# A helical minibinder against a DUF1269 domain-containing protein

The binder covers a surface where several strands of the target run alongside a helix. The strands offer mostly hydrophobic side chains, the helix adds a row of acidic ones, and a loop and the chain's N-terminus border the site. The target is a DUF1269 domain-containing protein from Micromonosporaceae, and the binder has 67 residues forming two helices. All structures and binding effects here are computed, not measured in a laboratory.

Target sequence: MKRGPLEFVVVEFTDGFPGRRLGPELHRLVDQEIVRIIDMVVVDRAADGTVTSHELSEYEGDAEFEAIDAAIQAVDGLISEQDVQDLAETIRPGAKALVLLFEHLWLSSLRAVIDEAGGEIVMAERIPGPVVDAIEEAAVAAGGRLP

Starting binder: PSEADRLFEEYSRYAIALLFERLAYLLEKYDSTSDPEERERLKEEMREVVHIIMQYIVERIRRMRRQ

Predicted structure:
């Protein structure tokens, strides 16, 4: 089976972590084998600058975190506490960040359909993902206007 | 932006692609073995690659927000 590309995404949220909106979609993407989530953490930088991270399987008392089932992570434990601390210094005090390492699976599924039909992929090009663009736009907004 | 910032972006995209290829290779080996000791060793190797990728990501965000 051909392995799809891996992607690393960091998303900053300045108005609470929207797990109840994100969770169903992430679960659907994993259940439908569109993506395979390798590792995921939530980084929290408190208003006073204190940094914490949340293992999804261990968090209690916040419905936004509990909305995401930690079992969707295929490996987990690849993003270290030091990585979390370094990243947290780059986000606004009071913000949270979702860090997501995942594998794109839809091409493998499409490849199987194409193979069964007797086809071969002769050309494929990638366009940068909109999530990376959204992170950059959010970072500009959080850091103030650029000249 | 400075010439150094432009070169950082260009060179880093090339280097990061190689790191993702390494990570994909390690993940394939991880998926293909059931030996607990080998799986843990492979996770450690993957952590090292992820750490380098994360340092790049952190530095990219820092540069973006300081400009």
């Amino acid at each position: 089976m051909k392995r799809g590309p891996l992607e690393f995404v960091v998303v900053e949220f300045t108005d609470g972590f929207p797990g109840r909106r994100l969770g169903p979609e992430l679960h659907r993407l994993v259940d439908q084998e569109i993506v395979r989530i390798i590792d995921m953490v939530v980084v929290d930088r408190a208003a006073d600058g204190t940094v914490t991270s949340h293992e999804l399987s261990e968090y209690e008392g916040d419905a936004e975190f509990e909305a995401i089932d930690a079992a969707i992570q295929a490996v987990d434990g690849l993003i270290s506490e030091q990585d979390v601390q370094d990243l947290a210094e780059t986000i606004r005090p009071g913000a949270k960040a979702l860090v997501l390492l995942f594998e794109h699976l839809w091409l493998s599924s499409l490849r199987a359909v194409i193979d069964e039909a007797g086809g071969e992929i002769v050309m494929a090009e990638r366009i940068p993902g909109p999530v990376v663009d959204a992170i950059e736009e959010a970072a500009v907004a959080a850091g103030g206007r650029l000249p | 932006p400075s010439e150094a910032d432009r070169l950082f972006e260009e060179y880093s995209r090339y280097a990061i692609a190689l790191l993702f290829e390494r990570l994909a290779y390690l993940l394939e080996k991880y998926d293909s073995t059931s030996d607990p000791e080998e799986r843990e060793r492979l996770k450690e190797e993957m952590r090292e690659v992820v750490h380098i990728i994360m340092q790049y990501i952190v530095e990219r965000i820092r540069r973006m927000r300081r400009q």

At the start, the binder's first helix lies over the target's L6 and reaches its R3. The second runs from the target's loop around L78, across F8, and along the helix from D83 to T90. Each candidate is built on the best design so far, called the reference, and compared with it. Changes always name binder residues.

## The L78 loop and the acidic helix

M46F+H51Q is predicted to bind more weakly than the reference, here the starting design. Where M46 touches the target's L78, the larger F46 also reaches I38 and L101. Q51, however, gives up the histidine's hydrogen bond to target D83. The binder moves, its L23 leaving target L101 and its M54 leaving target L87, so the ring's new contacts come with losses elsewhere.

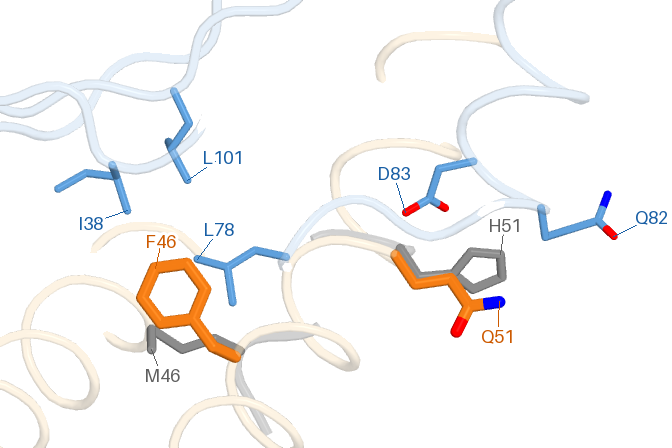
M46F+H51Q near target I38, L78, D83 and L101, with old side chains in gray, new ones in orange and target residues in blue. In every panel, a dashed line is a polar contact in that particular model; only those that persist from model to model count as bonds in the text.

For M46Q+R65K, the predicted outcome is a gain in affinity, and this becomes the reference. Q46 still rests against target L78. K65 keeps the arginine's salt bridge to target E12 and its hydrogen bond to the backbone of T90, and now also lies against T90. The binder resettles, with its E28 meeting target K2 and the backbone of R3, while contacts from its A24, Y30 and D31 are lost. Either change could be responsible.

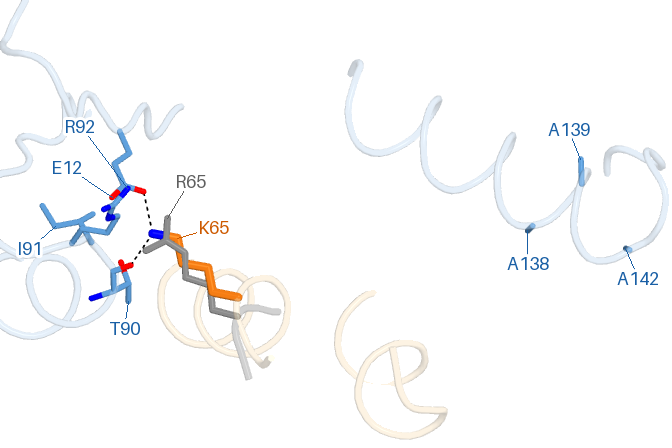
R65K beside target E12, T90, I91 and R92.

Given T33S+M64R, modelled binding stays level and the reference stands. Neither position holds a lasting contact with the target before or after, which probably explains the tolerance. Binder E28 loses its touch on target K2 and its hydrogen bond to R3 at no evident cost.

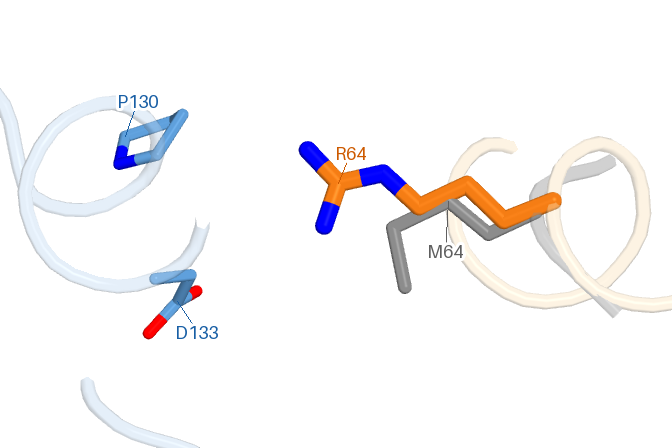
M64R with target P130 and D133.

The E28W+V58K pair seems to do nothing to predicted affinity and is not kept. W28 trades target K2 and R3 for contact with M1 and a hydrogen bond to its backbone. K58 stays on target D86, leaves L87, and reaches T90 and E89, forming a salt bridge with the latter. Binder Q55 also gains a hydrogen bond to D86. Lysine suits this acidic edge, but the gains and losses may cancel.

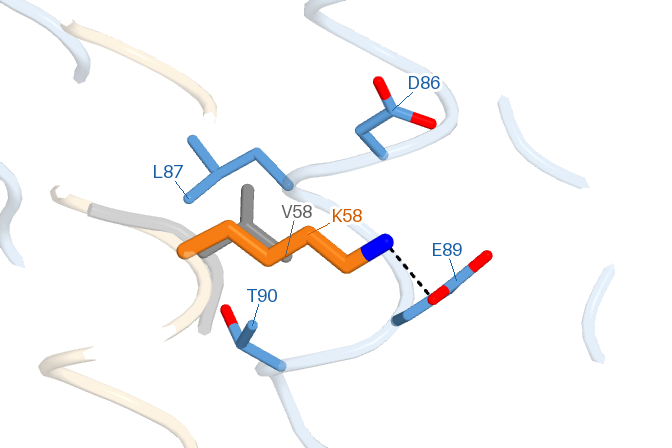
V58K beside target D86, L87, E89 and T90.

After Q46M+M54R, the binder is expected to show a large loss in affinity. M46 restores the starting residue against target L78, and binder E28 comes away from K2 and R3. M54 spans target F8, D83 and L87, whereas R54 abandons F8 and forms salt bridges with D83 and D86. Those pairs look attractive, but exposed charges must compete with water, and they probably cannot repay the loss of methionine against an aromatic ring.

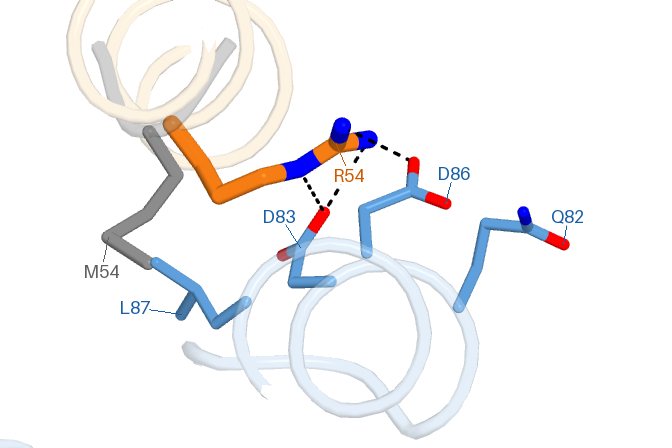
M54R with target Q82, D83, D86 and L87, the old binder laid onto the new pose.

## The target's N-terminus and the rim of the site

Where E28F+H51W is made, computed affinity slips. F28 touches only target M1, losing the glutamate's hold on K2 and R3. W51 merely grazes target D83, without the histidine's hydrogen bond, and binder M54 again leaves target L87. Since another aromatic residue at 28 was tolerated, position 51 is the likelier culprit, though the pair does not isolate it.

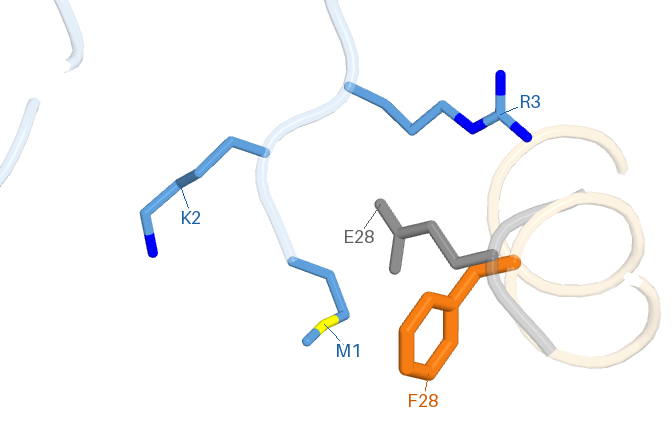
E28F beside target M1, K2 and R3.

Against the reference, E28M+Q46V is predicted to be weaker. M28 also exchanges target K2 and R3 for M1, while V46 keeps the contact with L78. On the first helix, binder A24 gains target L6 and binder F20 loses target E7. Removing an acid from beside two basic residues may cost something, as may putting a branched valine into a helix.

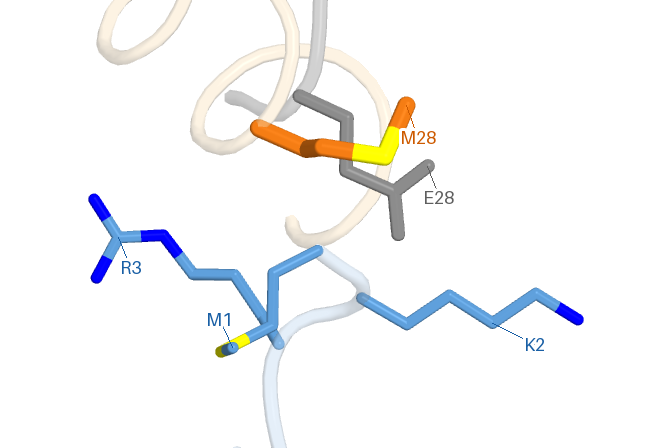
E28M beside target M1, K2 and R3.

## Around F8 and the neighbouring loop

With R13W+V50L, the predicted outcome is a loss of affinity. R13 has no persistent partner, and W13 only brushes target R126. V50 sits between target F8 and L78; the longer L50 keeps L78 and reaches I79 and L101 but leaves F8. Binder I53 loses F8 too, and binder F20 and L23 each give up a contact. This suggests that leucine crowds a space that valine fits.

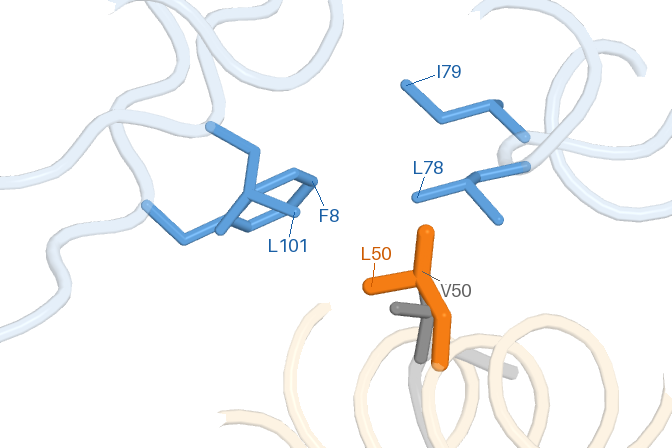
V50L among target F8, L78, I79 and L101.

Modelled binding drops with Q46D+H51N. D46 still touches target L78 and N51 preserves the hydrogen bond to D83, so keeping that bond is not enough to protect this candidate. Binder M54 loses target L87, as it does with the earlier replacements at 51. A carboxylate may also be unwelcome against a leucine in an acidic loop.

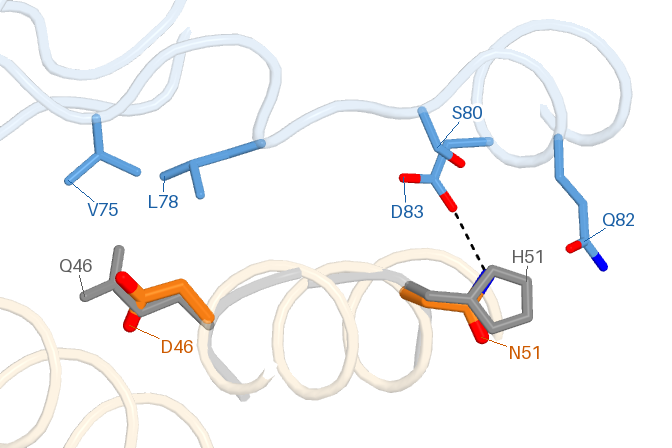
Q46D+H51N with target V75, L78, S80, Q82 and D83.

The R47N+I61E pair seems to hurt badly in the prediction. R47 forms a salt bridge with target D76, hydrogen-bonds to the backbone of G77 and lies along L78, but the short N47 hardly reaches this loop. E61 keeps target T90 and loses the isoleucine's hydrophobic contact with V10. The binder shifts, and its K65 parts from target E12. Weakening both ends of the second helix together plausibly explains the size of the loss.

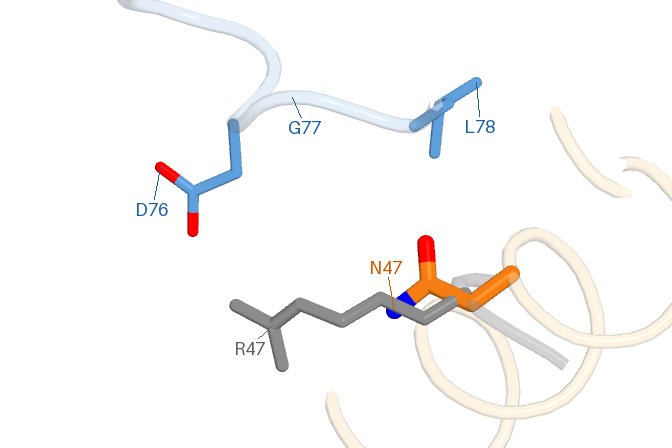
R47N beside target D76, G77 and L78.

After Q46H alone, the binder is expected to lose affinity. H46 keeps target L78 and adds V75, which binder Y30 also picks up, while binder E28 loses its hold on target R3. The ring may favor a seating closer to the loop at the expense of the N-terminus. Here glutamine is directly preferred, although histidine touches more of the target.

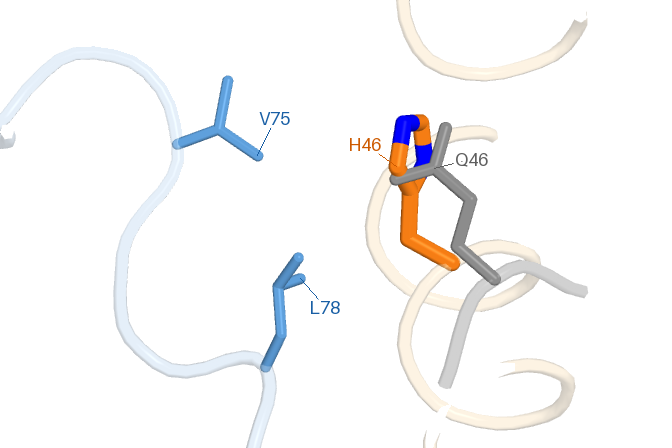
Q46H beside target V75 and L78.

## The L6 patch and the flanks of the second helix

Where L27M+M64E is made, predicted affinity is preserved, and the reference stays. M27 keeps the leucine's contacts with target R3 and L6 and extends to I38, while position 64 remains free. Binder L23 loses target L101 and binder M54 loses L87, so that last contact cannot by itself account for the earlier weaker candidates.

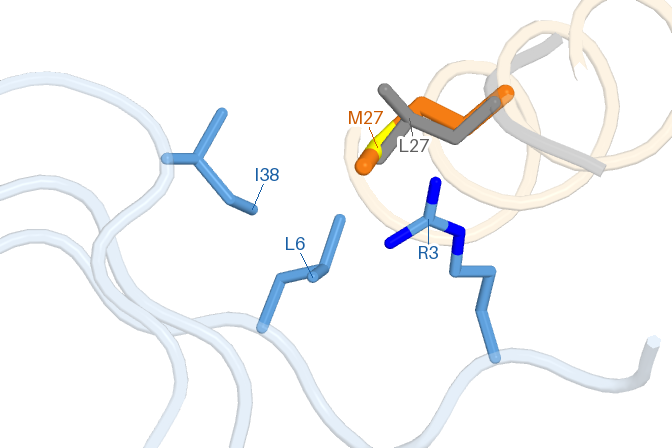
L27M with target R3, L6 and I38.

H51I+V58P is computed to be weaker than the reference. I51 cannot hydrogen-bond to target D83 and scarcely meets it. P58 keeps target D86 but loses L87, and a proline in mid-helix removes a backbone hydrogen bond. The first helix also loses contacts with target R3 and L101. Both changes are plausible causes.

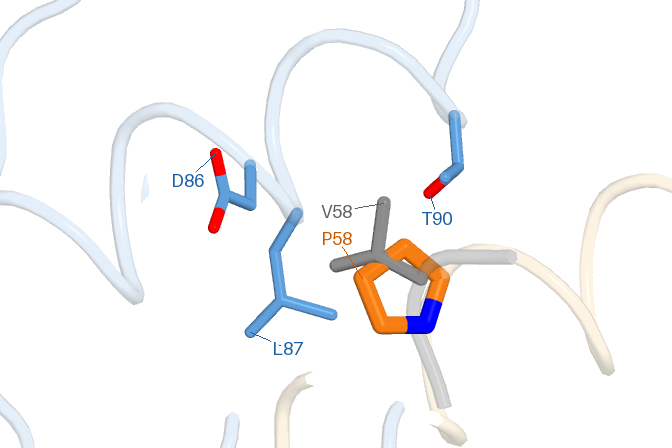
V58P beside target D86, L87 and T90.

For L23K+E28N, the prediction is a loss of affinity. L23 nestles against target L6 and L101, whereas K23 leaves both and only skims L78. N28 lets go of the target's N-terminus altogether. A charged side chain is a poor match for two leucines, and the first helix probably suffers from giving up both holds.

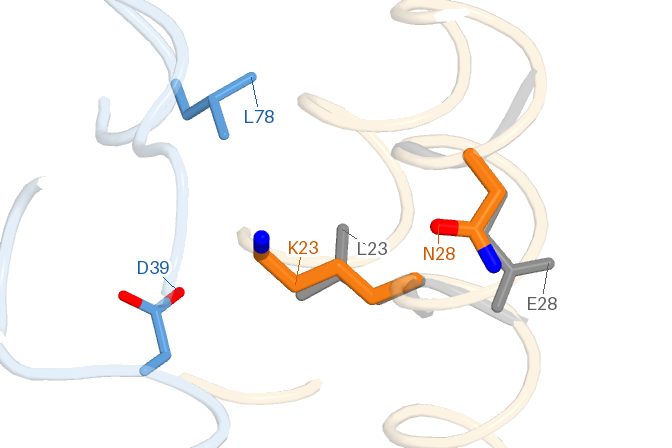
L23K+E28N with target D39 and L78, the old binder laid onto the new pose.

Given L23I+R47N, expected binding drops. I23 is as hydrophobic as leucine, yet it loses target L101 and makes only glancing contact with L6, suggesting that shape matters here too. N47 again forfeits the arginine's bonds to target D76 and G77. The loss cannot be divided between the two.

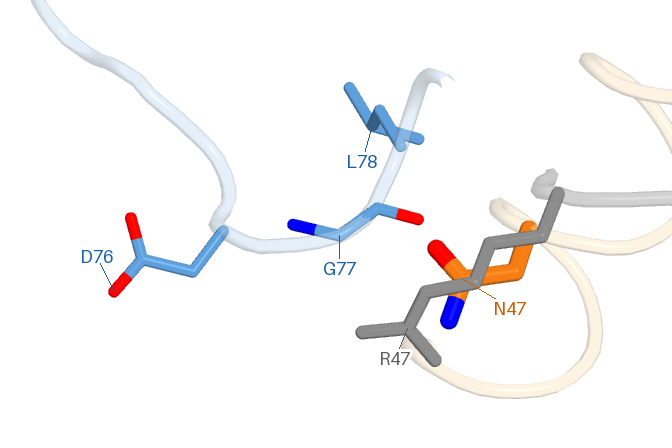
R47N with the target's D76, G77 and L78.

The L7E+V58T pair seems to help predicted binding and becomes the reference. Binder position 7 stays clear of the target as either residue. T58 keeps target D86 and releases L87, and binder E28 adds target M1. A hydroxyl may suit the acidic edge, and glutamate may suit an exposed position, but the contacts do not really explain the gain.

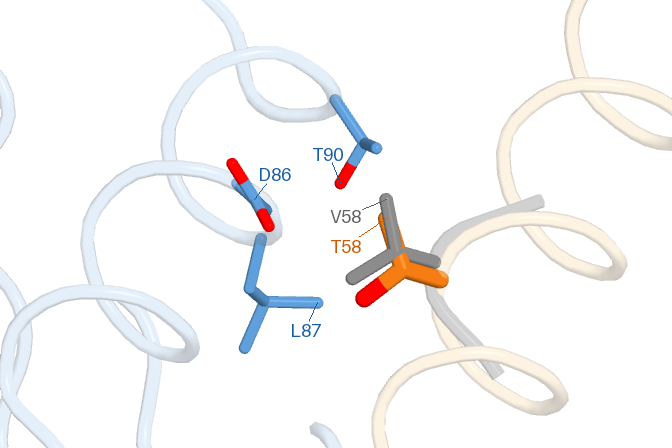
V58T beside target D86, L87 and T90.

## The central strand and the binder's ends

After R47F+M54K, the binder is predicted to show a large loss in affinity. F47 lies against target G77 and L78 but cannot donate the arginine's backbone hydrogen bond. K54 behaves as R54 does, pairing with target D83 and D86 and leaving F8, which binder I53 also loses. Both candidates with a basic residue at 54 fare very poorly, pointing to a need for hydrophobic cover on F8, although each carries a second change.

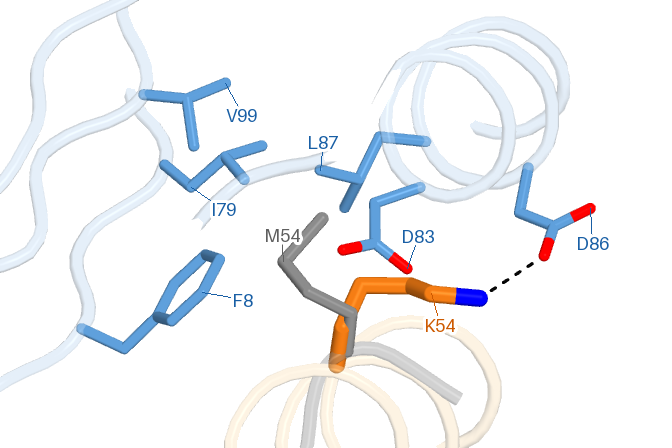
M54K among target F8, I79, D83, D86, L87 and V99.

Where F20L is made, modelled affinity climbs, and this becomes the reference. F20 touches target L6, E7 and F8, while L20 touches only L6, and binder A24 now meets L6 as well. This single change gains despite its smaller footprint, perhaps because removing the ring lets the first helix settle closer to the strand.

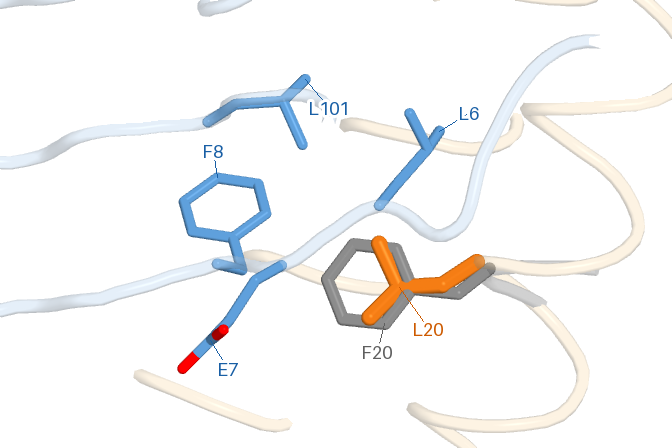
F20L with target L6, E7, F8 and L101, the old binder laid onto the new pose.

P1M+M64R is predicted to be equivalent to the reference and is not carried forward. Neither binder position engages the target before or after, consistent with the other changes at 64.

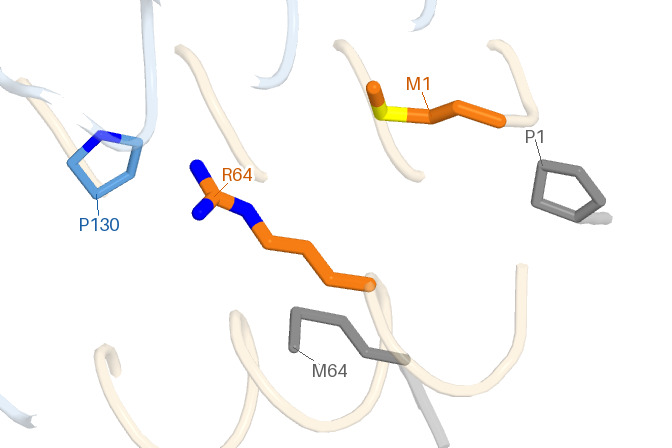
P1M+M64R, with target P130.

## What this surface wants

The best design carries L7E+F20L+M46Q+V58T+R65K. It is predicted to bind far better than the start, with a confidently modelled interface.

Final binder: PSEADREFEEYSRYAIALLLERLAYLLEKYDSTSDPEERERLKEEQREVVHIIMQYITERIRRMKRQ

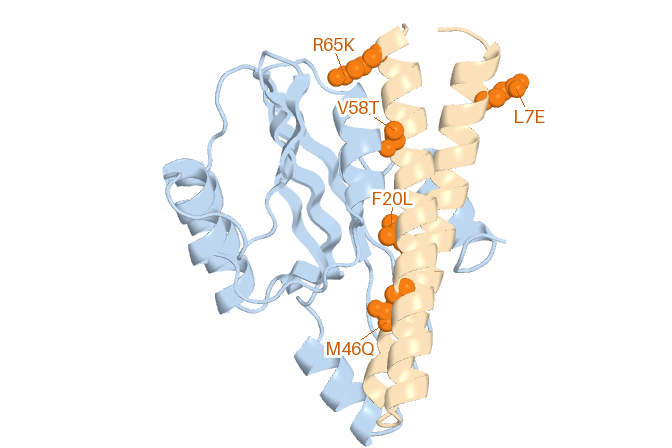
The final complex, with the target in pale blue, the binder in pale orange and side chains that differ from the start as orange spheres.

The predictions favor a hydrophobic centre of well-fitted side chains. Binder V50, I53, M54 and I57 cover target F8, and I61 meets V10 and T90. On the first helix, L20, L23, A24 and L27 gather around target L6. Leucine is preferred to phenylalanine at 20, and methionine appears acceptable at 27.

Around that centre they favor polar residues with the right reach: glutamine at 46 and arginine at 47 along the L78 loop, histidine at 51 for target D83, threonine at 58 beside D86, and lysine at 65 for E12 and T90. Binder K43 pairs with target D76, while binder E28 and D31 face the basic N-terminus. Binder positions 1, 33 and 64 appear tolerant.

The predictions argue against charge at 23, 54 or 61, extra bulk at 50, a short side chain at 47 and proline at 58, though all of these come from paired changes. Above all, they do not favor buying salt bridges to the acidic helix at the price of the second helix's hydrophobic contact with F8.